A glutamate on a protein surface is an awkward thing to bind: covering it takes away water, which a partner has to make up for. This site, on an antibiotic biosynthesis monooxygenase from Phnomibacter, mixed several glutamates with greasy helical side chains and exposed loop backbone. The binder was an antibody Fv, numbered here sequentially along each chain.

The target: MQPLTRVVKLTLMPEHIEAFRQIFQEHKQHIAAFEGCLELNAYQDNQEPHVFFTISRWSHTQALDNYRYSEFFKLLWSRVKPMFAAKAVAHSMTVV

The starting Fv: VH: DVQLQESGPSLVKPSQTLSLTCSVTGDSIEYNKWSWIRKFPGNRLEYMGYVGGNRDIYYNPSLKSRISITRDTSKNQYYLDLNSVTTEDTATYYCANNGFSYWGQGTLVTVSA VL: DIVLTQSPATLSVTPGNSVSLSCRASQSIIILLHWYQQKSHESPRLLIKFASELHSGIPSRFSGSGSGTDFTLSINSVETEDFGMYFCQQRYDRPWTFGGGTKLEIK

Backbone model:
Amino acid sequence: MQPLTRVVKLTLMPEHIEAFRQIFQEHKQHIAAFEGCLELNAYQDNQEPHVFFTISRWSHTQALDNYRYSEFFKLLWSRVKPMFAAKAVAHSMTVV
Amino acid sequence: DVQLQESGPSLVKPSQTLSLTCSVTGDSIEYNKWSWIRKFPGNRLEYMGYVGGNRDIYYNPSLKSRISITRDTSKNQYYLDLNSVTTEDTATYYCANNGFSYWGQGTLVTVSA
Amino acid sequence: DIVLTQSPATLSVTPGNSVSLSCRASQSIIILLHWYQQKSHESPRLLIKFASELHSGIPSRFSGSGSGTDFTLSINSVETEDFGMYFCQQRYDRPWTFGGGTKLEIK
């Protein structure tokens, strides 16, 4: 099986920037504890502070899907989705 | 189909180092985190720690000065070393994957003079 | 460390009846609570993840509920192979701690 990289662009309403940071800091270790999660970080755009990117690496596609369809992800997403100013954009990618 | 199996001595003297091996088949240990858990007499379970790649290591603070968990990817094995044992370290030791969906059969280690 | 308190310590049941096992956390762990079964001379077996998510291959008579500090494992119509120990575990904060267990035994 080949590892994959998942990038998610999140565009927040400006009033939710700090709340989002706190939610990610609270749950970073919980996402990272999923079987097959190899790396996970969030990055804030230096020019557009309401734009964040999460970058994660997974051992294989099923590991990412086990996370994305978990009861934990449903809970986490229900907290963050109302904060979005635009639809989240995601890419799953393989090293070239 | 991942399988884990513990091996090592069943009897260790106080003050010595308890050393165990977990052999993994059906998956490579290179990309995942791999744990040790122990069960004391009386059914108390304790999470001991894990080893992963890129210095991704965790030790329970209650064991921090005594515990070392290492791995050898060429043998597909990872190891537990617990220094300076006492009779209170008598337990059944388990290895497990990070999701705790696969466990070894467990090995009883008795610490006795 | 987050303390998990399981009750009762022992639960006697006639096969065919239903039971509920309690796990209480010393602080909120949201839904980061997992359940394991351990029969005599066997390794722990993962039953429930994230309070309510049934692990692959586990019979549907097992179910979990709860959030925050109070969690329940339910077994609908207990079968003879269900007797043994049941442990809850939290994965909210390290070290990941276990409850003291509930022994399910034949009445």
């Amino acid at each position: 099986m080949q590892p994959l990289t998942r990038v998610v662009k999140l565009t927040l309403m400006p009033e939710h920037i700090e709340a989002f940071r706190q939610i990610f800091q609270e749950h970073k270790q919980h996402i990272a504890a999923f079987e097959g999660c190899l790396e996970l970080n969030a990055y804030q755009d230096n020019q557009e502070p309401h734009v964040f990117f999460t970058i994660s690496r997974w051992s294989h596609t099923q590991a990412l899907d086990n996370y994305r369809y978990s009861e934990f992800f449903k809970l986490l997403w229900s907290r963050v989705k109302p904060m979005f100013a635009a639809k989240a954009v995601a890419h799953s990618m393989t090293v070239v | 189909d991942v399988q884990l199996q513990e091996s090592g001595p069943s009897l260790v003297k106080p003050s010595q180092t308890l050393s165990l091996t977990c052999s993994v088949t059906g998956d490579s240990i290179e990309y995942n985190k791999w744990s040790w858990i122990r069960k004391f007499p009386g059914n108390r379970l304790e999470y001991m720690g894990y080893v992963g790649g890129n210095r991704d290591i965790y030790y329970n603070p209650s064991l921090k000065s005594r515990i070392s968990i290492t791995r050898d990817t060429s043998k597909n094995q990872y190891y537990l070393d617990l220094n300076s044992v006492t009779t209170e370290d008598t337990a059944t030791y388990y290895c497990a994957n990070n999701g705790f969906s696969y466990w070894g059969q467990g090995t009883l280690v008795t610490v006795s003079a | 460390d987050i303390v998990l308190t399981q009750s009762p310590a022992t639960l006697s049941v006639t096969p065919g009846n239903s039971v509920s096992l309690s796990c209480r956390a010393s602080q909120s762990i949201i839904i980061l609570l997992h359940w394991y079964q351990q029969k005599s001379h066997e390794s722990p077996r993962l039953l429930i993840k994230f309070a309510s998510e049934l692990h692959s291959g586990i019979p549907s008579r097992f179910s979990g509920s709860g959030s925050g500090t109070d969690f329940t494992l339910s077994i609908n119509s207990v079968e003879t192979e269900d007797f043994g120990m049941y442990f809850c575990q939290q994965r909210y904060d390290r070290p990941w701690t276990f409850g003291g267990g509930t022994k399910l035994e034949i009445k």

All structures were computed, and every effect on binding was judged from a model's assessment of the interface, with nothing measured. Each variant was compared with the parent, the best design so far, and replaced it only if the prediction improved.

Heavy Gly99 to Ser was predicted to be neutral. In CDR-H3, glycine had hydrogen-bonded through its backbone to target Glu35. Serine kept that bond and added one from its hydroxyl, and heavy Asn32 and Asn97 also bonded to Glu35. The extra bonds brought no clear advantage, so glycine stayed.

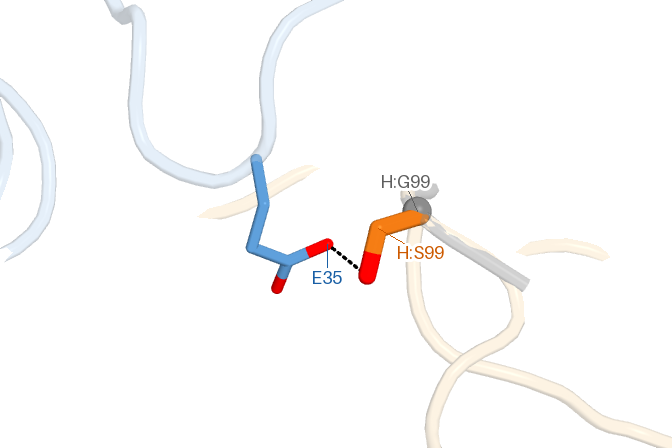
Heavy Gly99 to Ser beside target Glu35, with the old side chain gray, the new one orange and target residues blue, as in all close-ups. In every panel, a dashed line is a polar contact in that particular model; some don't hold up in repeat predictions, and the text doesn't count them.

With heavy Asn98 to Val, predicted affinity increased, making this the parent. The CDR-H3 asparagine had bonded to the backbone of target Ala33 and to Glu35, whereas valine only grazed that stretch. Heavy Asn32 and Asn97 gained bonds to Glu35, but they had done so in the neutral variant too. The contacts left the gain unexplained, though valine may have shaped the loop favorably.

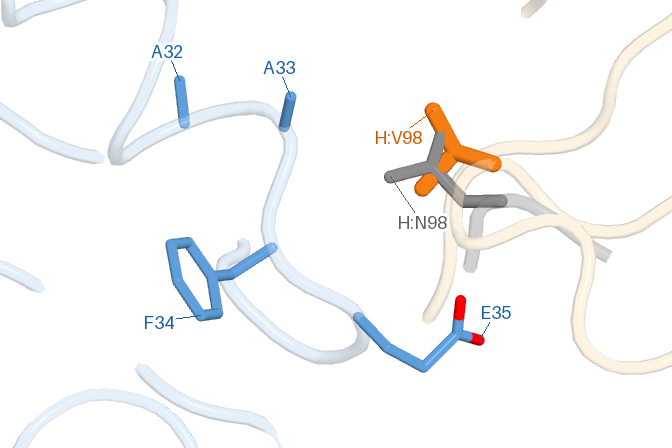
Heavy Asn98 to Val near target Ala32, Ala33, Phe34 and Glu35.

Combining heavy Val98 to His with light Tyr92 to His made the modelled interface deteriorate sharply. Heavy His98 added bonds to target Glu35 and the Ala32 backbone. In CDR-L3, light His92 still lay against target His30 but lost tyrosine's bonds to Glu26 and Gln29, plausibly for lack of reach. Either substitution could have been responsible.

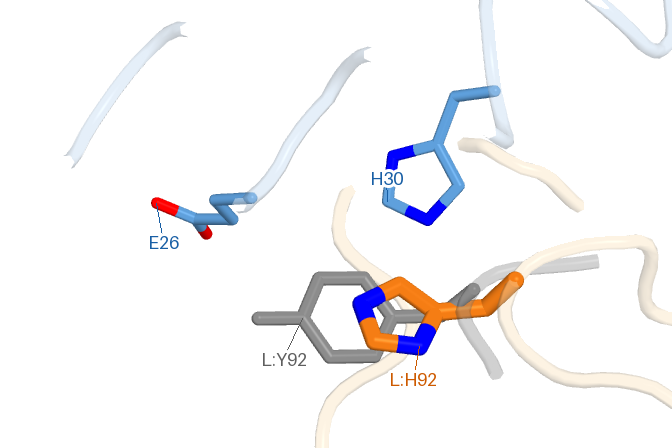
Light Tyr92 to His with target Glu26 and His30.

Heavy Asn32 to Asp together with light Phe50 to Trp was predicted to be beneficial, and both were carried forward. In CDR-H1, aspartate traded a bond to target Glu35 for one to the Gly36 backbone, despite bringing two negative charges close, while heavy Ser101 picked up Glu35. In CDR-L2, tryptophan met target Phe34 and Phe72 as phenylalanine had, perhaps covering them better. Neither could be credited alone.

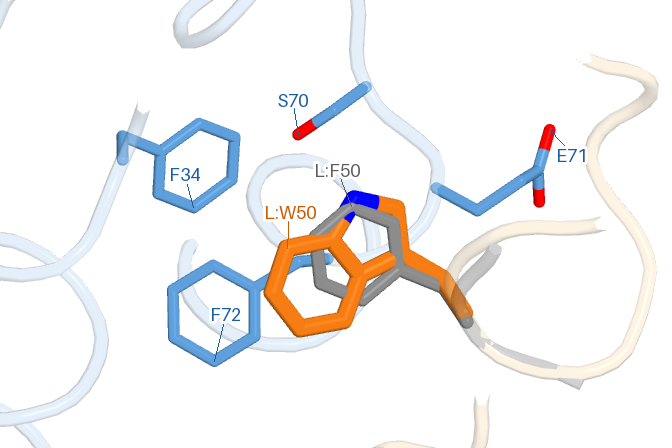
Light Phe50 to Trp among target Phe34, Ser70, Glu71 and Phe72.

Predicted affinity decreased with heavy Asn54 to Lys and heavy Val98 to Ser. The CDR-H2 asparagine had bonded to target Glu39, but lysine found no lasting partner despite its complementary charge. Serine, like valine, merely skimmed the target. The lost bond or the loss of valine's nonpolar bulk may have mattered.

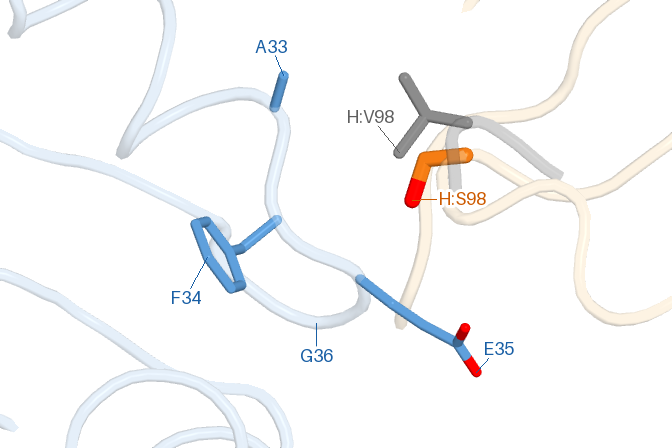
Heavy Val98 to Ser alongside target Ala33 through Gly36.

The modelled interface improved with heavy Tyr31 to Asn and heavy Asn97 to Leu, and the pair joined the parent. In CDR-H1, Asn31 kept tyrosine's contact with target Ser59 but let go of Pro3. Leu97 replaced a hydrogen bond to target Glu35 with close packing. Heavy Asp32 and Val98 also settled against that glutamate, and heavy Gly99 regained a backbone bond to it. A snugger enclosure may have outweighed the lost bonds, which included heavy Asn54's to Glu39.

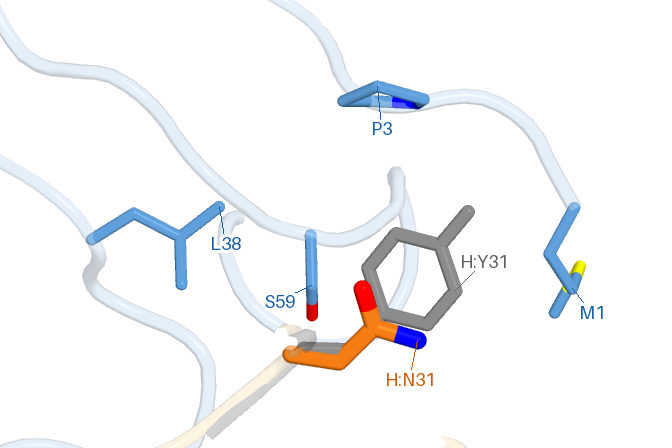
Heavy Tyr31 to Asn with target Met1, Pro3, Leu38 and Ser59.

Heavy Phe100 to His with light Leu32 to Asp was predicted to be strongly deleterious. Phe100 had offered its backbone to target Glu35, and Leu32, in CDR-L1, had rested against target His30 and Phe72. The variant could not be placed reliably, so its contacts were unknown. Burying a charge beside those rings would be expected to cost dearly, though the histidine may have contributed.

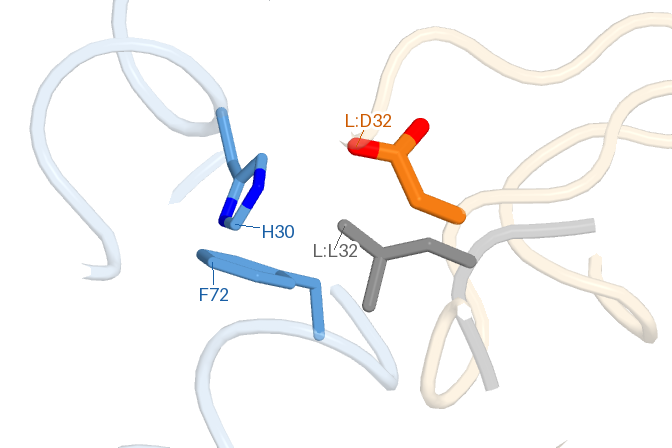
Light Leu32 to Asp with target His30 and Phe72.

Light Leu32 to Ile plus light Tyr92 to Leu brought a large decrease in predicted affinity. Isoleucine still reached target His30 and Phe72. Leu92 kept its backbone bonds but lost tyrosine's packing and, having no hydroxyl, its bond to target Glu26. Light Arg91 also released the target Ala33 backbone, suggesting a wider disturbance of CDR-L3.

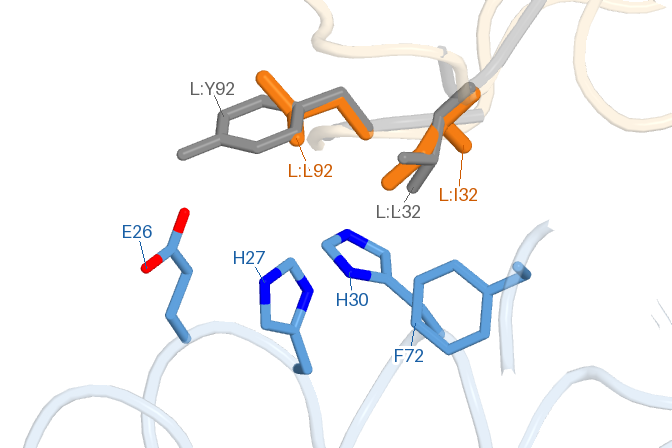
Light Tyr92 to Leu and light Leu32 to Ile facing target Glu26, His27, His30 and Phe72.

When heavy Phe100 to Asn accompanied light Arg91 to Val, the modelled interface deteriorated severely. Asn100 lost the backbone bond to target Glu35, and valine could not replace arginine's long reach to the Ala33 backbone. Both chains thus loosened their hold on the same stretch, in unknown shares.

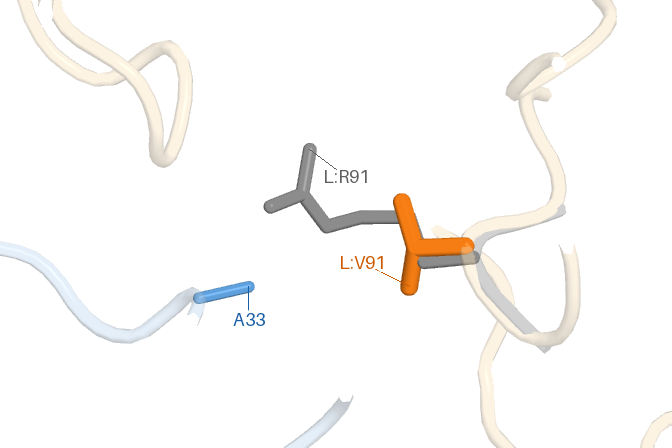
Light Arg91 to Val near target Ala33.

Heavy Glu30 to Asp left predicted affinity essentially unchanged and was not kept. Both acids sat at the CDR-H1 fringe, hardly reaching target Leu38. Heavy Asn54 recovered its bond to target Glu39 without evident benefit.

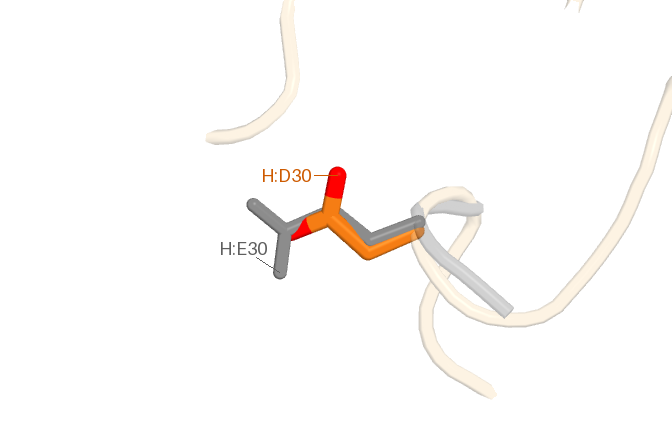
Heavy Glu30 to Asp, with no target residue close enough to draw.

On its own, light Trp50 to Leu was predicted to be deleterious. Leucine still touched target Phe34 and Phe72, and light Ile30 and Ile31 gained contact with Phe72. Since the partners at position 50 were unchanged, the likely difference was the fit of a broad, flat ring against two phenylalanines.

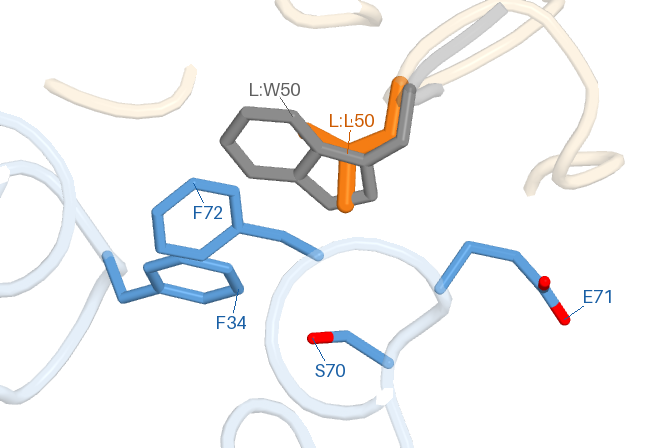
Light Trp50 to Leu beside target Phe34, Ser70, Glu71 and Phe72.

Predicted affinity decreased steeply for heavy Ser101 to Leu with light Leu32 to Ala. The CDR-H3 serine had held target Glu35 through both backbone and hydroxyl, while leucine only leaned on it. Alanine fell short of target His30 and Phe72. Heavy Gly99 and light Arg91 lost their bonds too, so the damage spanned both chains.

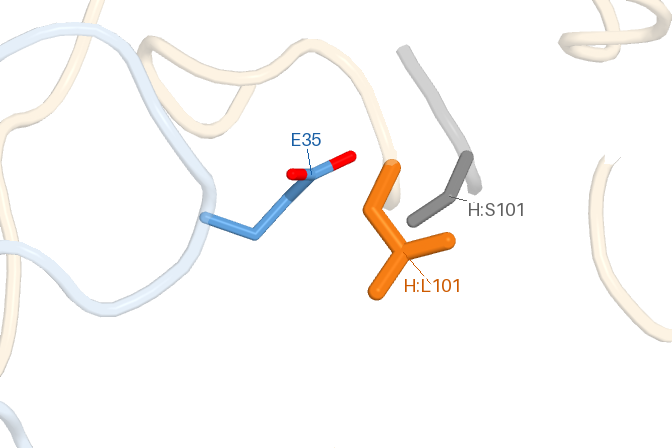
Heavy Ser101 to Leu next to target Glu35.

Light Ser52 to Arg with light Arg94 to Val was predicted to be neutral, and the parent stood. Arg52 reached from CDR-L2 to form a salt bridge with target Glu71, while Val94 gave up a faint CDR-L3 contact with Gln29. Exposed salt bridges often gain little over hydration, although the two substitutions could also have cancelled.

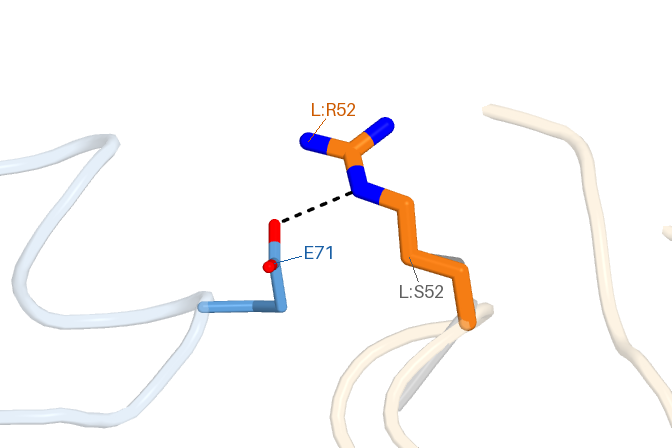
Light Ser52 to Arg with target Glu71.

The modelled interface deteriorated with light Leu32 to Phe. The ring retained target His30 and Phe72 and added His27, but light Arg91 lost its bond to Ala33. The extra bulk may have displaced its neighbors.

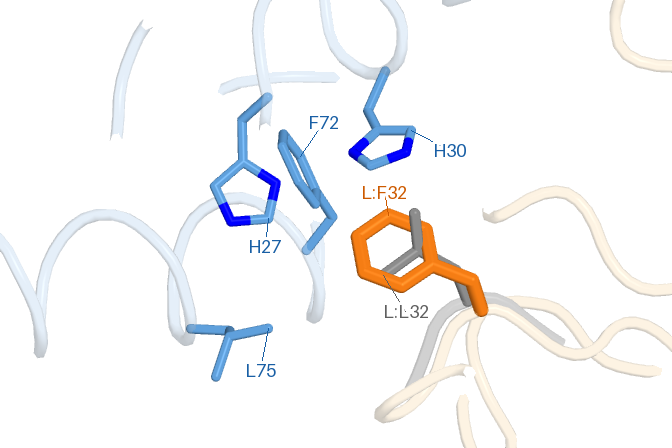
Light Leu32 to Phe among target His27, His30, Phe72 and Leu75.

Heavy Asp32 to Glu and light Asp93 to Trp together decreased predicted affinity. Glutamate kept the bond to target Gly36 and avoided the close charge pairing with Glu35. Tryptophan, in CDR-L3, lost a marginal contact with target Gln29 and found no other. These contacts did not account for the decline.

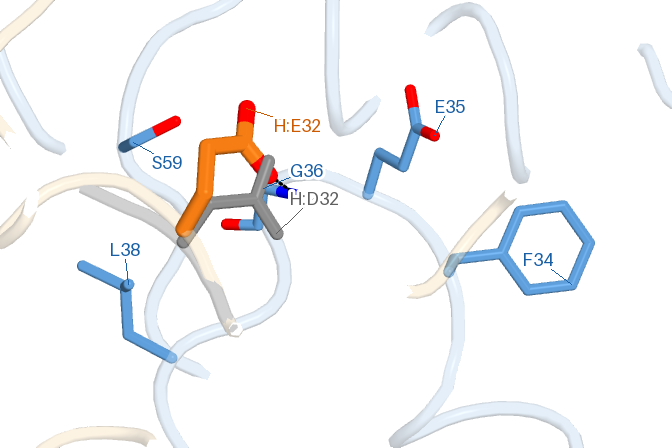
Heavy Asp32 to Glu near target Phe34, Glu35, Gly36, Leu38 and Ser59.

Pairing light Ile30 to Gln with light Leu32 to Ala was predicted to be deleterious. Glutamine exchanged contact with target Leu75 for a bond to Glu26, and alanine again missed His30 and Phe72. One polar bond apparently could not repay the nonpolar surface CDR-L1 had given up.

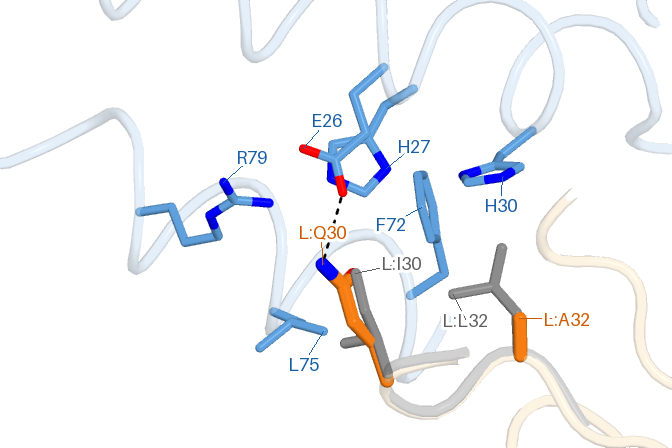
Light Ile30 to Gln and light Leu32 to Ala with target Glu26, His27, His30, Phe72, Leu75 and Arg79.

For heavy Ser101 to Lys with light Arg94 to Leu, predicted affinity decreased. Lysine kept the backbone bond to target Glu35 but lost the hydroxyl bond and formed no salt bridge. Leu94 remained peripheral, near target Gln29, making the serine's loss the likelier cause.

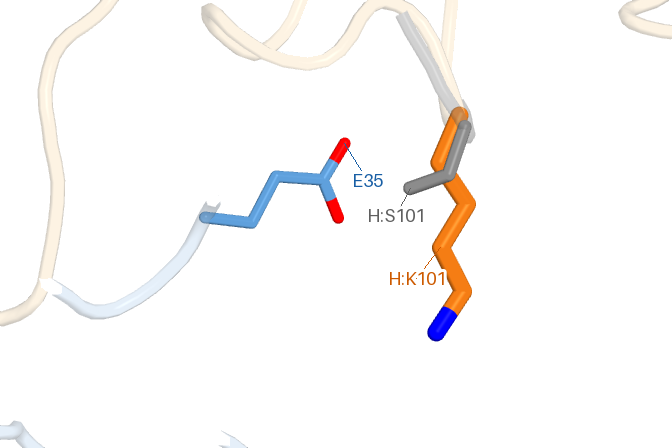
Heavy Ser101 to Lys beside target Glu35.

Heavy Asp32 to Ser with light Tyr92 to Ser made the modelled interface deteriorate. Heavy Ser32 lost the bond to target Gly36 and the contact with Glu35. Light Ser92 kept only a backbone bond to target His30, its hydroxyl presumably too close to the main chain to reach Glu26. Both losses could have counted.

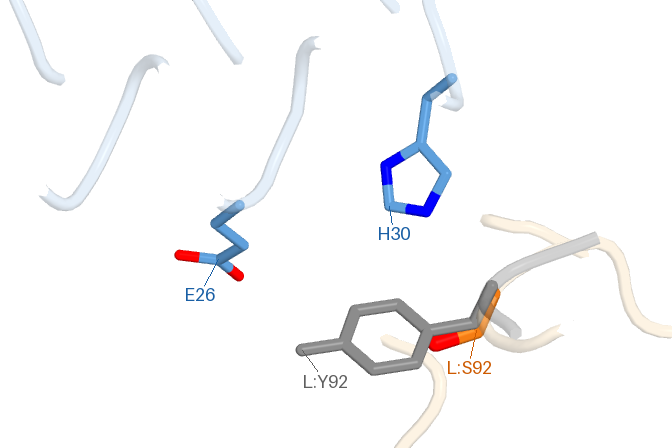
Light Tyr92 to Ser with target Glu26 and His30.

The best design overall carried heavy Tyr31 to Asn, Asn32 to Asp, Asn97 to Leu and Asn98 to Val, plus light Phe50 to Trp. Its interface was confidently modelled, and its predicted affinity was far above that of the start.

The final Fv: VH: DVQLQESGPSLVKPSQTLSLTCSVTGDSIENDKWSWIRKFPGNRLEYMGYVGGNRDIYYNPSLKSRISITRDTSKNQYYLDLNSVTTEDTATYYCALVGFSYWGQGTLVTVSA VL: DIVLTQSPATLSVTPGNSVSLSCRASQSIIILLHWYQQKSHESPRLLIKWASELHSGIPSRFSGSGSGTDFTLSINSVETEDFGMYFCQQRYDRPWTFGGGTKLEIK

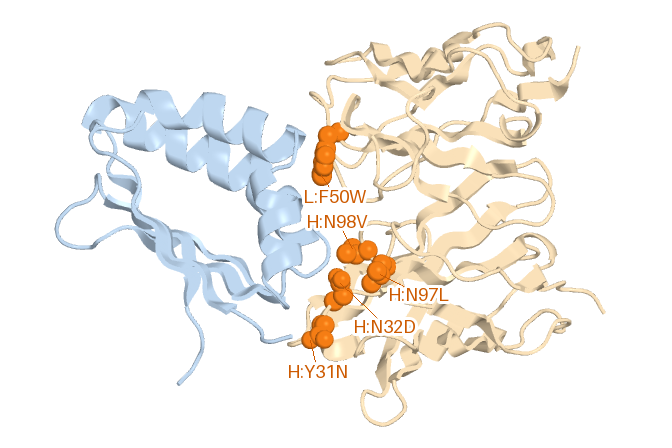
The final complex, with the target pale blue, the binder pale orange and the side chains that differ from the start as orange spheres.

For this target, the predictions favored enclosing Glu35 with nonpolar side chains at heavy 97 and 98, backbone hydrogen bonds from heavy 99 to 101, and a small hydroxyl at heavy 101. Nearby target backbone was held by heavy Asp32, heavy Lys33 and light Arg91. The patch around target Phe34, His30 and Phe72 favored a large aromatic at light 50 and leucine at light 32, with light Ile30 and Ile31 covering Leu75. Tyrosine at light 92 spanned target Glu26 and His30, and every variant replacing it fared worse, though always with a second substitution.

The predictions argued against shrinking light 50, against enlarging light 32 and, less cleanly, against shrinking or charging that position or replacing heavy Phe100. They gave little reason to chase the target's glutamates with positive charges or extra hydrogen bonds at the expense of a close fit.